Researcher: The target is a phage tail assembly chaperone-like domain-containing protein from an unclassified Pseudomonas, possibly just one domain of it: MPALVDVADQDDERAADEERYWRDTEIESIKWLRERHRDETEQAQKNTLTVDQYKELLAYIQTLRDWPQLEGFPGAEHRPVAPPWIAEHIRSGH

The starting binder is a nanobody, numbered sequentially along its chain: QVQLAESGGGLVQAGGSLRLSCAASGRIDSSSPMGWFRQAPGKERDFVAGIVGADDKTYYADSVKGRFTITRDNYKNTLYLQMDSLKPEDTAVYYCKGIFPDYSSGRAYVVWGQGTLVTVSS

In silico complex, binder last:
């Protein structure tokens, strides 16, 4: 095999591990929203998320779980796209 | 907000070992995602190792698998990177990253440390 092909294979493997880390990190960062919504519903409290937001959240989490099987994996430019209101829930600490 | 501070970098011969530490300024949730990244001169910041979830699932870049070990000590609120069998290509500034929830605001914050320099001479 040419050396160029070997380099490409290594880059793909490194990217796959990083993309699985990113996926798990993204899920951990937002799953508390699902748990809060569930708690609010079970306690007959007004939900913080709208029905449509909750549906979007569940769909995004499922897409994240599926990321390693989607076309474009492990290309970071092809990552599942968060609904804008979800993206706004994660901020840099700086 | 939690702040992160790395330590343990330095100059080491190829084949040597270093242990990096990343101290958090306060108590952190044991499931919070944390990780190590590195930036060599003239290159982008690259993933090295990560730890996620209450079961401490770990991930490693291929270039460091079998040589580096990420762990965390939730009692000390400290993340570690044990680096063995170091190579000149491991020379970089190493950064600690964490994502921490703020339950009162309903937001999560990405925090980076200031970095610690590791130089591996041949």

Where do they meet?

Modeller: The binder's framework, CDR1 and CDR2 cover a helical face of the target around Y21, D24 and T25. CDR3 reaches target W32 and pairs, backbone to backbone, with target H89 to G93. All structures and outcomes here are computed expectations and may not reflect real binding.

Researcher: Does P101I, in CDR3, strengthen binding?

Modeller: Yes, it is predicted to. The proline has no steady contact, while isoleucine packs against target W32. Covering that aromatic ring with a hydrophobic side chain probably explains the gain. This design becomes the incumbent.

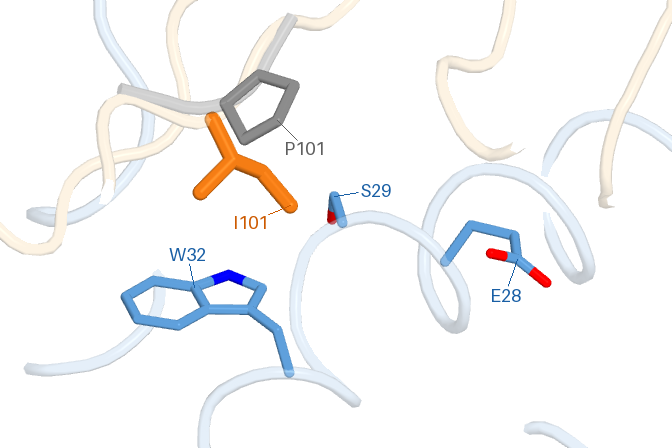
P101I beside target E28, S29 and W32, with the old side chain gray, the new one orange and target residues blue. In every panel, a dashed line is a polar contact in that particular model; only those that persist from model to model count as bonds in the text.

Researcher: Tell me what Y59F, in CDR2, does to affinity.

Modeller: It leaves predicted affinity about unchanged. Phenylalanine still lies against target R20, Y21 and D24, but loses tyrosine's hydrogen bond to D24 and its contact with target D17. Binder K57 gains a salt bridge to D24, which may compensate. The incumbent stays.

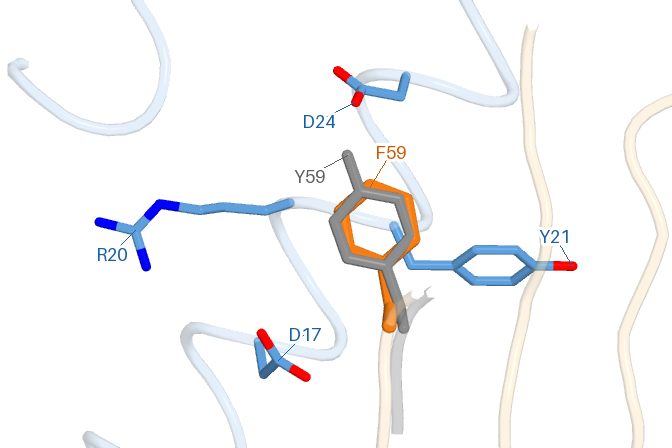
Y59F with target D17, R20, Y21 and D24.

Researcher: Is it true that R107V/V110I, both in CDR3, would leave binding unaffected?

Modeller: No, binding is expected to rise. The arginine hydrogen-bonds to the backbone of target E88 but puts a positive charge near target R91. Valine gives up both and nestles against target H89, I90 and R91. Binder I110 keeps its backbone bonds and adds contact with I90, while binder Y103 gains a backbone hydrogen bond to target R36. Less repulsion and more packing could both help, though the edits' shares are unknown. Both join the incumbent.

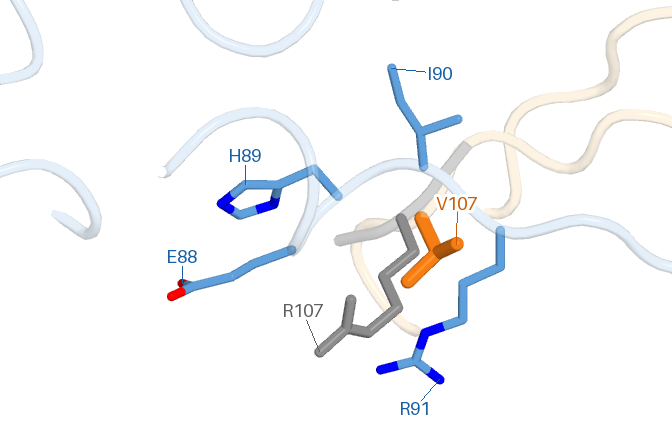
R107V with target E88, H89, I90 and R91.

Researcher: Is the interaction likely to be reinforced by V52N, in CDR2?

Modeller: No, the prediction has it badly undermined. Valine touches target Y21 and D24, and asparagine keeps only D24. A polar amide seems a poor substitute for a hydrophobic group beside that ring, so V52 stays.

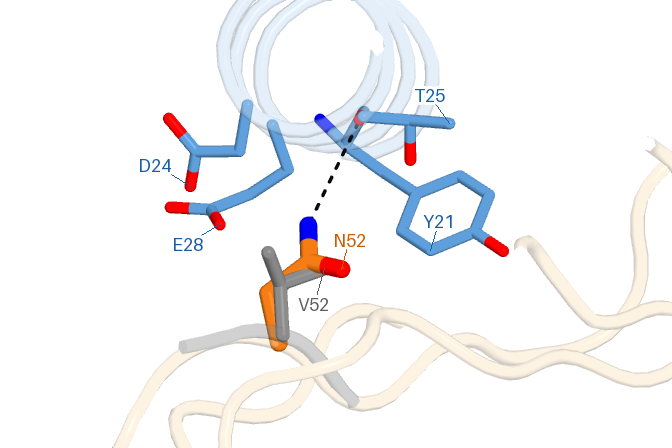
V52N with target Y21, D24, T25 and E28.

Researcher: Does G50M, also in CDR2, strengthen binding?

Modeller: No, predicted binding gets far weaker. The glycine only grazes target Y21, and with methionine the binder cannot be placed with confidence. There is probably no room for a long side chain, and the edit is dropped.

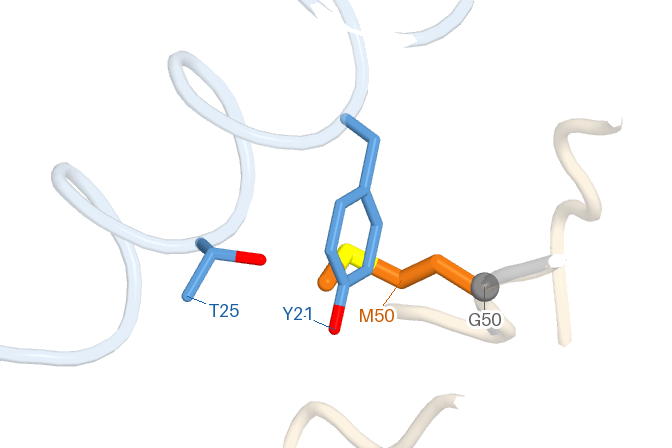
G50M laid onto the earlier design's pose, with target Y21 and T25.

Researcher: What does I28T/Y109V do to affinity?

Modeller: Computed affinity hardly moves. Binder position 28, in CDR1, has no steady contact either way. In CDR3, the tyrosine rests on target R91, whereas valine only brushes R91 and G93. Elsewhere, new contacts with target E28 and S29 may offset lost ones with R36 and I90. The incumbent holds.

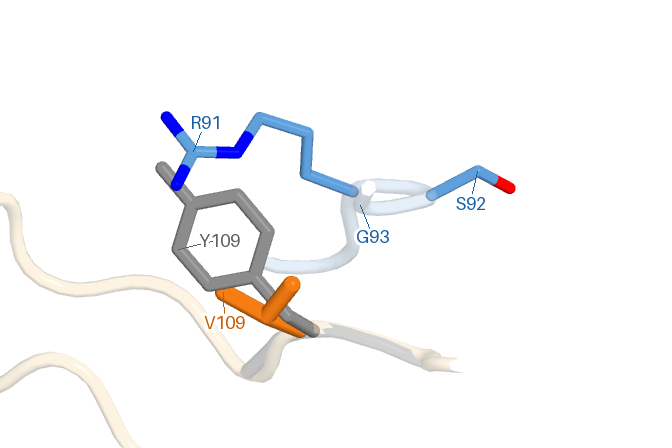
Y109V with target R91, S92 and G93.

Researcher: Would D56G, in CDR2, leave binding unaffected?

Modeller: Yes, essentially, in the prediction. Neither residue keeps any steady contact with the target, so removing the charge seems to matter little. It is not kept.

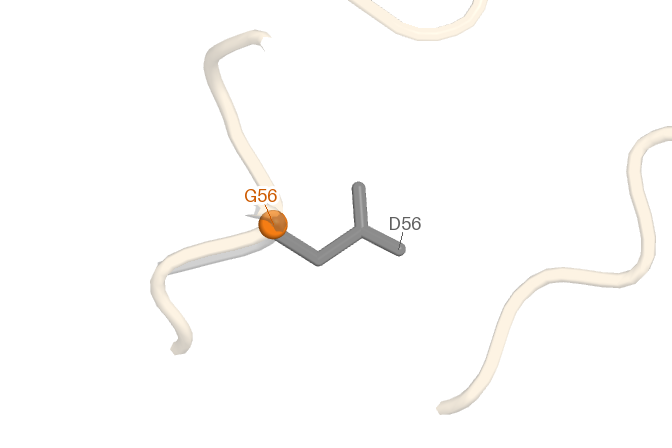
D56G, with no target residue close enough to draw.

Researcher: Is I101L/A108D, in CDR3, likely to reinforce the interaction?

Modeller: No, it is predicted to weaken it severely. Leucine still meets target W32. Aspartate touches target S29 but keeps only one of alanine's backbone partners, target R91. Its bond to target H89 goes, as does that of binder G106. A charged group may disturb the pairing, though the leucine could contribute. Neither is carried forward.

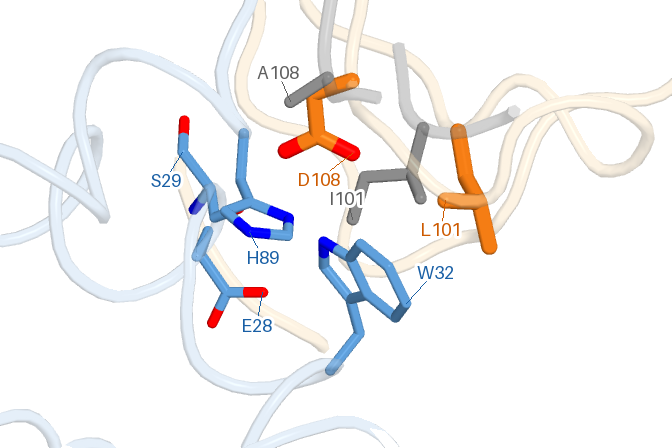
A108D/I101L with target E28, S29, W32 and H89.

Researcher: Does S30N/Y109R strengthen binding?

Modeller: No, modelled binding stays about the same. In CDR1, serine's faint contact with target E28 disappears. In CDR3, arginine only skims target R91, where tyrosine packs. Binder D62 gains a salt bridge to target R14, but the changes bring no net benefit, and the incumbent remains.

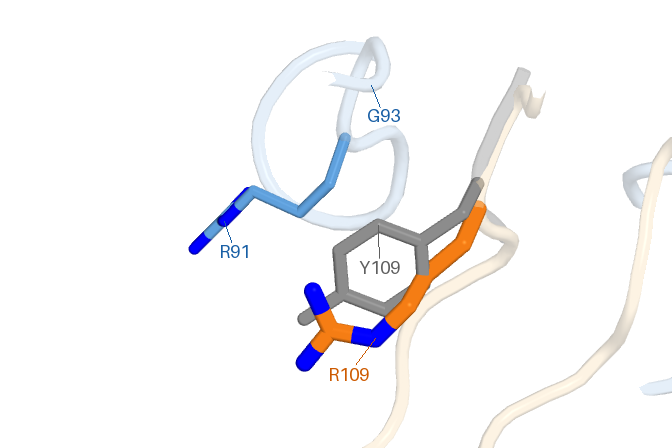
Y109R with target R91 and G93.

Researcher: Tell me what S104A, in CDR3, does to affinity.

Modeller: It is expected to leave it much as it is. Neither serine nor alanine engages the target steadily, so the hydroxyl appears dispensable. The edit is set aside.

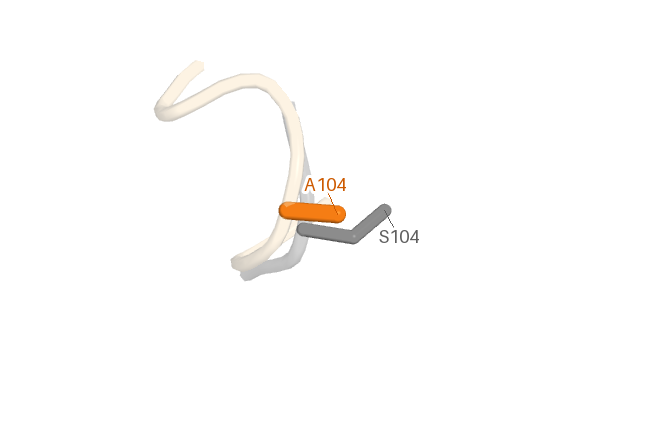
S104A, with no target residue near enough to show.

Researcher: Is it true that Y103I/A108V, in CDR3, would leave binding unaffected?

Modeller: No, predicted binding drops sharply. The tyrosine lies on target W32 and has a backbone hydrogen bond to target R36, and isoleucine does neither. Valine touches target S29, but binder positions 106 and 108 again lose their bonds to target H89. The missing ring, crowding by valine, or both could be responsible. The incumbent stands.

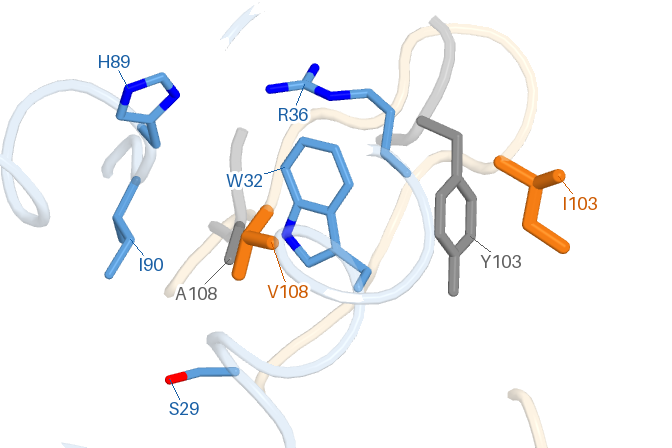
A108V/Y103I with target S29, W32, R36, H89 and I90.

Researcher: Is the interaction likely to be reinforced by G50M/Y59H/I101L?

Modeller: No, it is computed to be greatly undermined. The edits touch the binder's contacts with the target helix at Y21, D24 and W32, and no reliable pose emerges to show new ones. G50M does this alone, so we learn little about the histidine or leucine. None is kept.

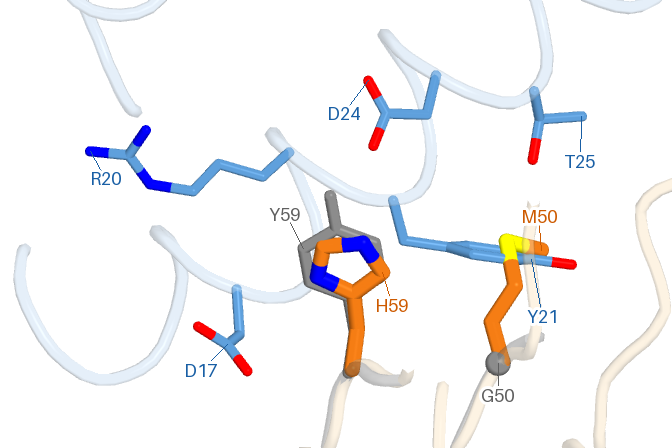
Y59H/G50M laid onto the earlier design's pose, with target D17, R20, Y21, D24 and T25.

Researcher: Does S105A, in CDR3, strengthen binding?

Modeller: No, predicted binding stays about level. Neither residue has a lasting target contact, and binder V107 slips off target I90 at no evident cost. The incumbent is unchanged.

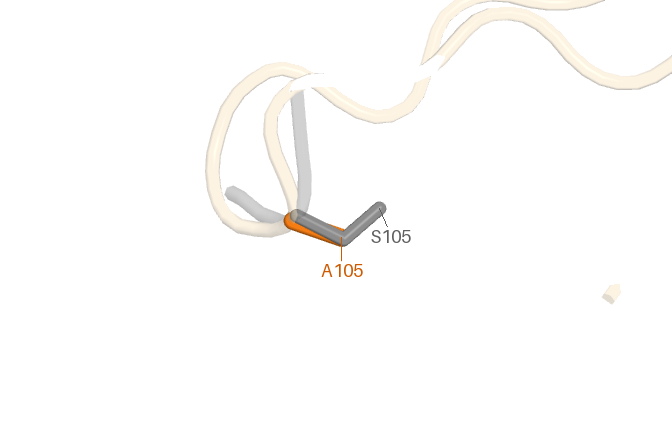
S105A, with no target residue within drawing range.

Researcher: What does G50D/V107Q/Y109G do to affinity?

Modeller: It lowers predicted affinity greatly, leaving no trustworthy pose. Aspartate adds bulk and charge near target Y21, glutamine replaces a hydrophobic contact with target H89 to R91, and glycine removes the ring beside R91. Binder position 50 is a suspect, given G50M, but the causes cannot be separated. All three are discarded.

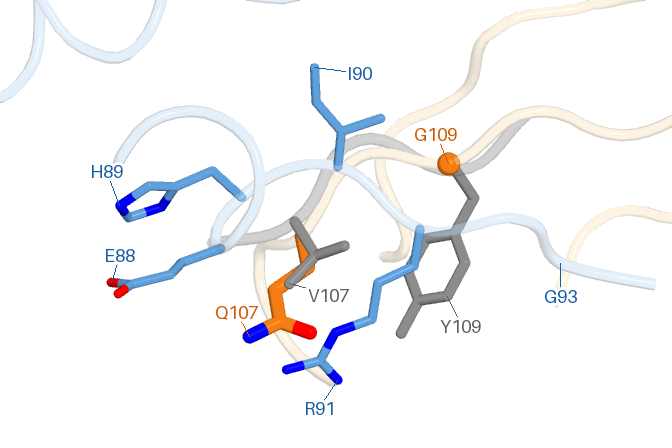
V107Q/Y109G laid onto the earlier design's pose, with target E88, H89, I90, R91 and G93.

Researcher: Would I28T/S105A/Y109V leave binding unaffected?

Modeller: No, binding is predicted to rise. Binder T28 makes no steady contact, A105 grazes target R91, and V109 trades tyrosine's packing for light contact with target R91 to G93. Binder I101 and A108 gain target S29, while V107 loses target I90. Those shifts also occur with I28T/Y109V, which is neutral, as is S105A alone, so the contacts don't explain the gain. The three enter the incumbent together.

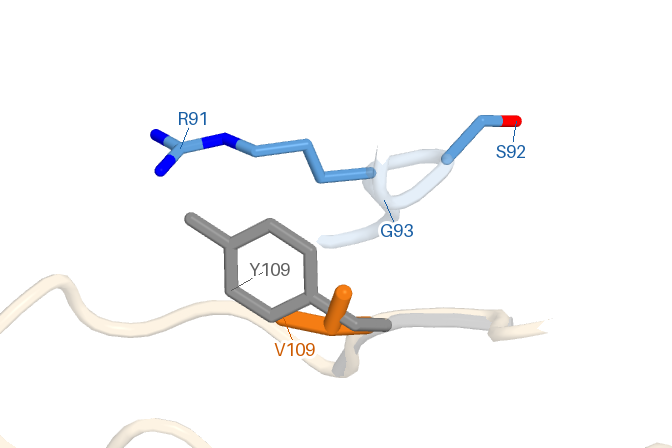
Y109V with target R91, S92 and G93.

Researcher: Is V107L, in CDR3, likely to reinforce the interaction?

Modeller: No, the prediction leaves it about as is. Leucine covers target H89 and R91 just as valine does, though binder I99 loses touch with target S29. The extra carbon seems to add nothing, and valine stays.

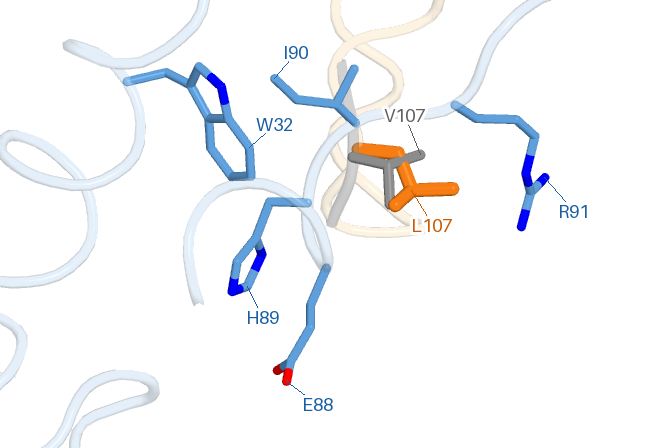
V107L with target W32, E88, H89, I90 and R91.

Researcher: Does Y59G/A108L strengthen binding?

Modeller: No, modelled binding gets much weaker. Glycine barely reaches target Y21, abandoning tyrosine's broad contact with the helix and its hydrogen bond to target D24. Leucine keeps alanine's backbone bonds and adds target W32 and I90. However, binder M34 and Y60 lose backbone hydrogen bonds to target Y21 and D17. The missing ring is a plausible cause, though leucine might also displace the binder. Both are dropped.

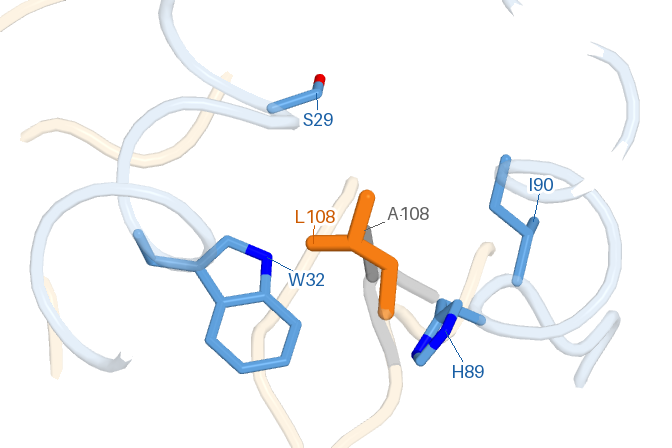
A108L with target S29, W32, H89 and I90.

Researcher: Tell me what S31Y/G35M/G106Y does to affinity.

Modeller: It lowers it steeply in the prediction. In CDR1, Y31 only brushes target E28, as serine does, while M35 presses on target Y21, which glycine merely grazes. In CDR3, Y106 keeps the backbone bond to target H89 and adds packing that includes target W32, L33, R36 and T48. Yet binder M34 loses its bond to Y21, and binder F47 and Y59 lose target E18 and D17, respectively. The added bulk may push the binder off the helix, though no single edit can be blamed. The incumbent stays.

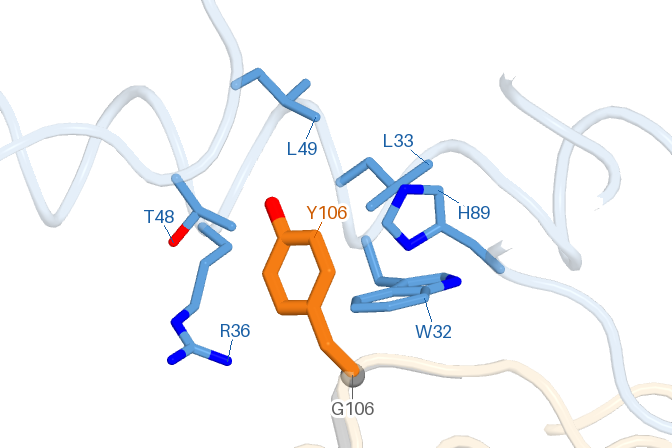
G106Y with target W32, L33, R36, T48, L49 and H89.

Researcher: Which design is best overall?

Modeller: The one carrying I28T/P101I/S105A/R107V/Y109V/V110I, with a confidently modelled interface and far better predicted binding than the start: QVQLAESGGGLVQAGGSLRLSCAASGRTDSSSPMGWFRQAPGKERDFVAGIVGADDKTYYADSVKGRFTITRDNYKNTLYLQMDSLKPEDTAVYYCKGIFIDYSAGVAVIVWGQGTLVTVSS

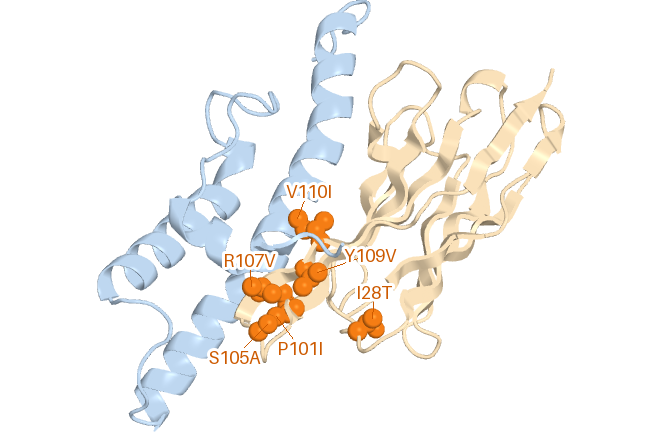
The final complex, with the target pale blue, the binder pale orange and side chains that differ from the start as orange spheres.

Researcher: What does this target want from a binder?

Modeller: Along the target helix, the predictions favor hydrophobic cover for Y21 and W32: binder V52 and an aromatic ring at 59 for the first, I101 and Y103 for the second. Binder P33, M34, F47 and K65 also hold this helix, though they are untested. Along the target strand, they favor intact backbone pairing through binder 106, 108 and 110, with valine or leucine at 107 rather than arginine beside target R91, and isoleucine at 110. Binder positions 56, 104 and 109 look more tolerant.

They disfavor asparagine at binder 52 and bulk at 50. Keeping binder 35, 106 and 108 small also looks prudent, although every enlargement there comes with other edits. Extra contacts are not predicted to pay when the existing backbone hydrogen bonds are lost.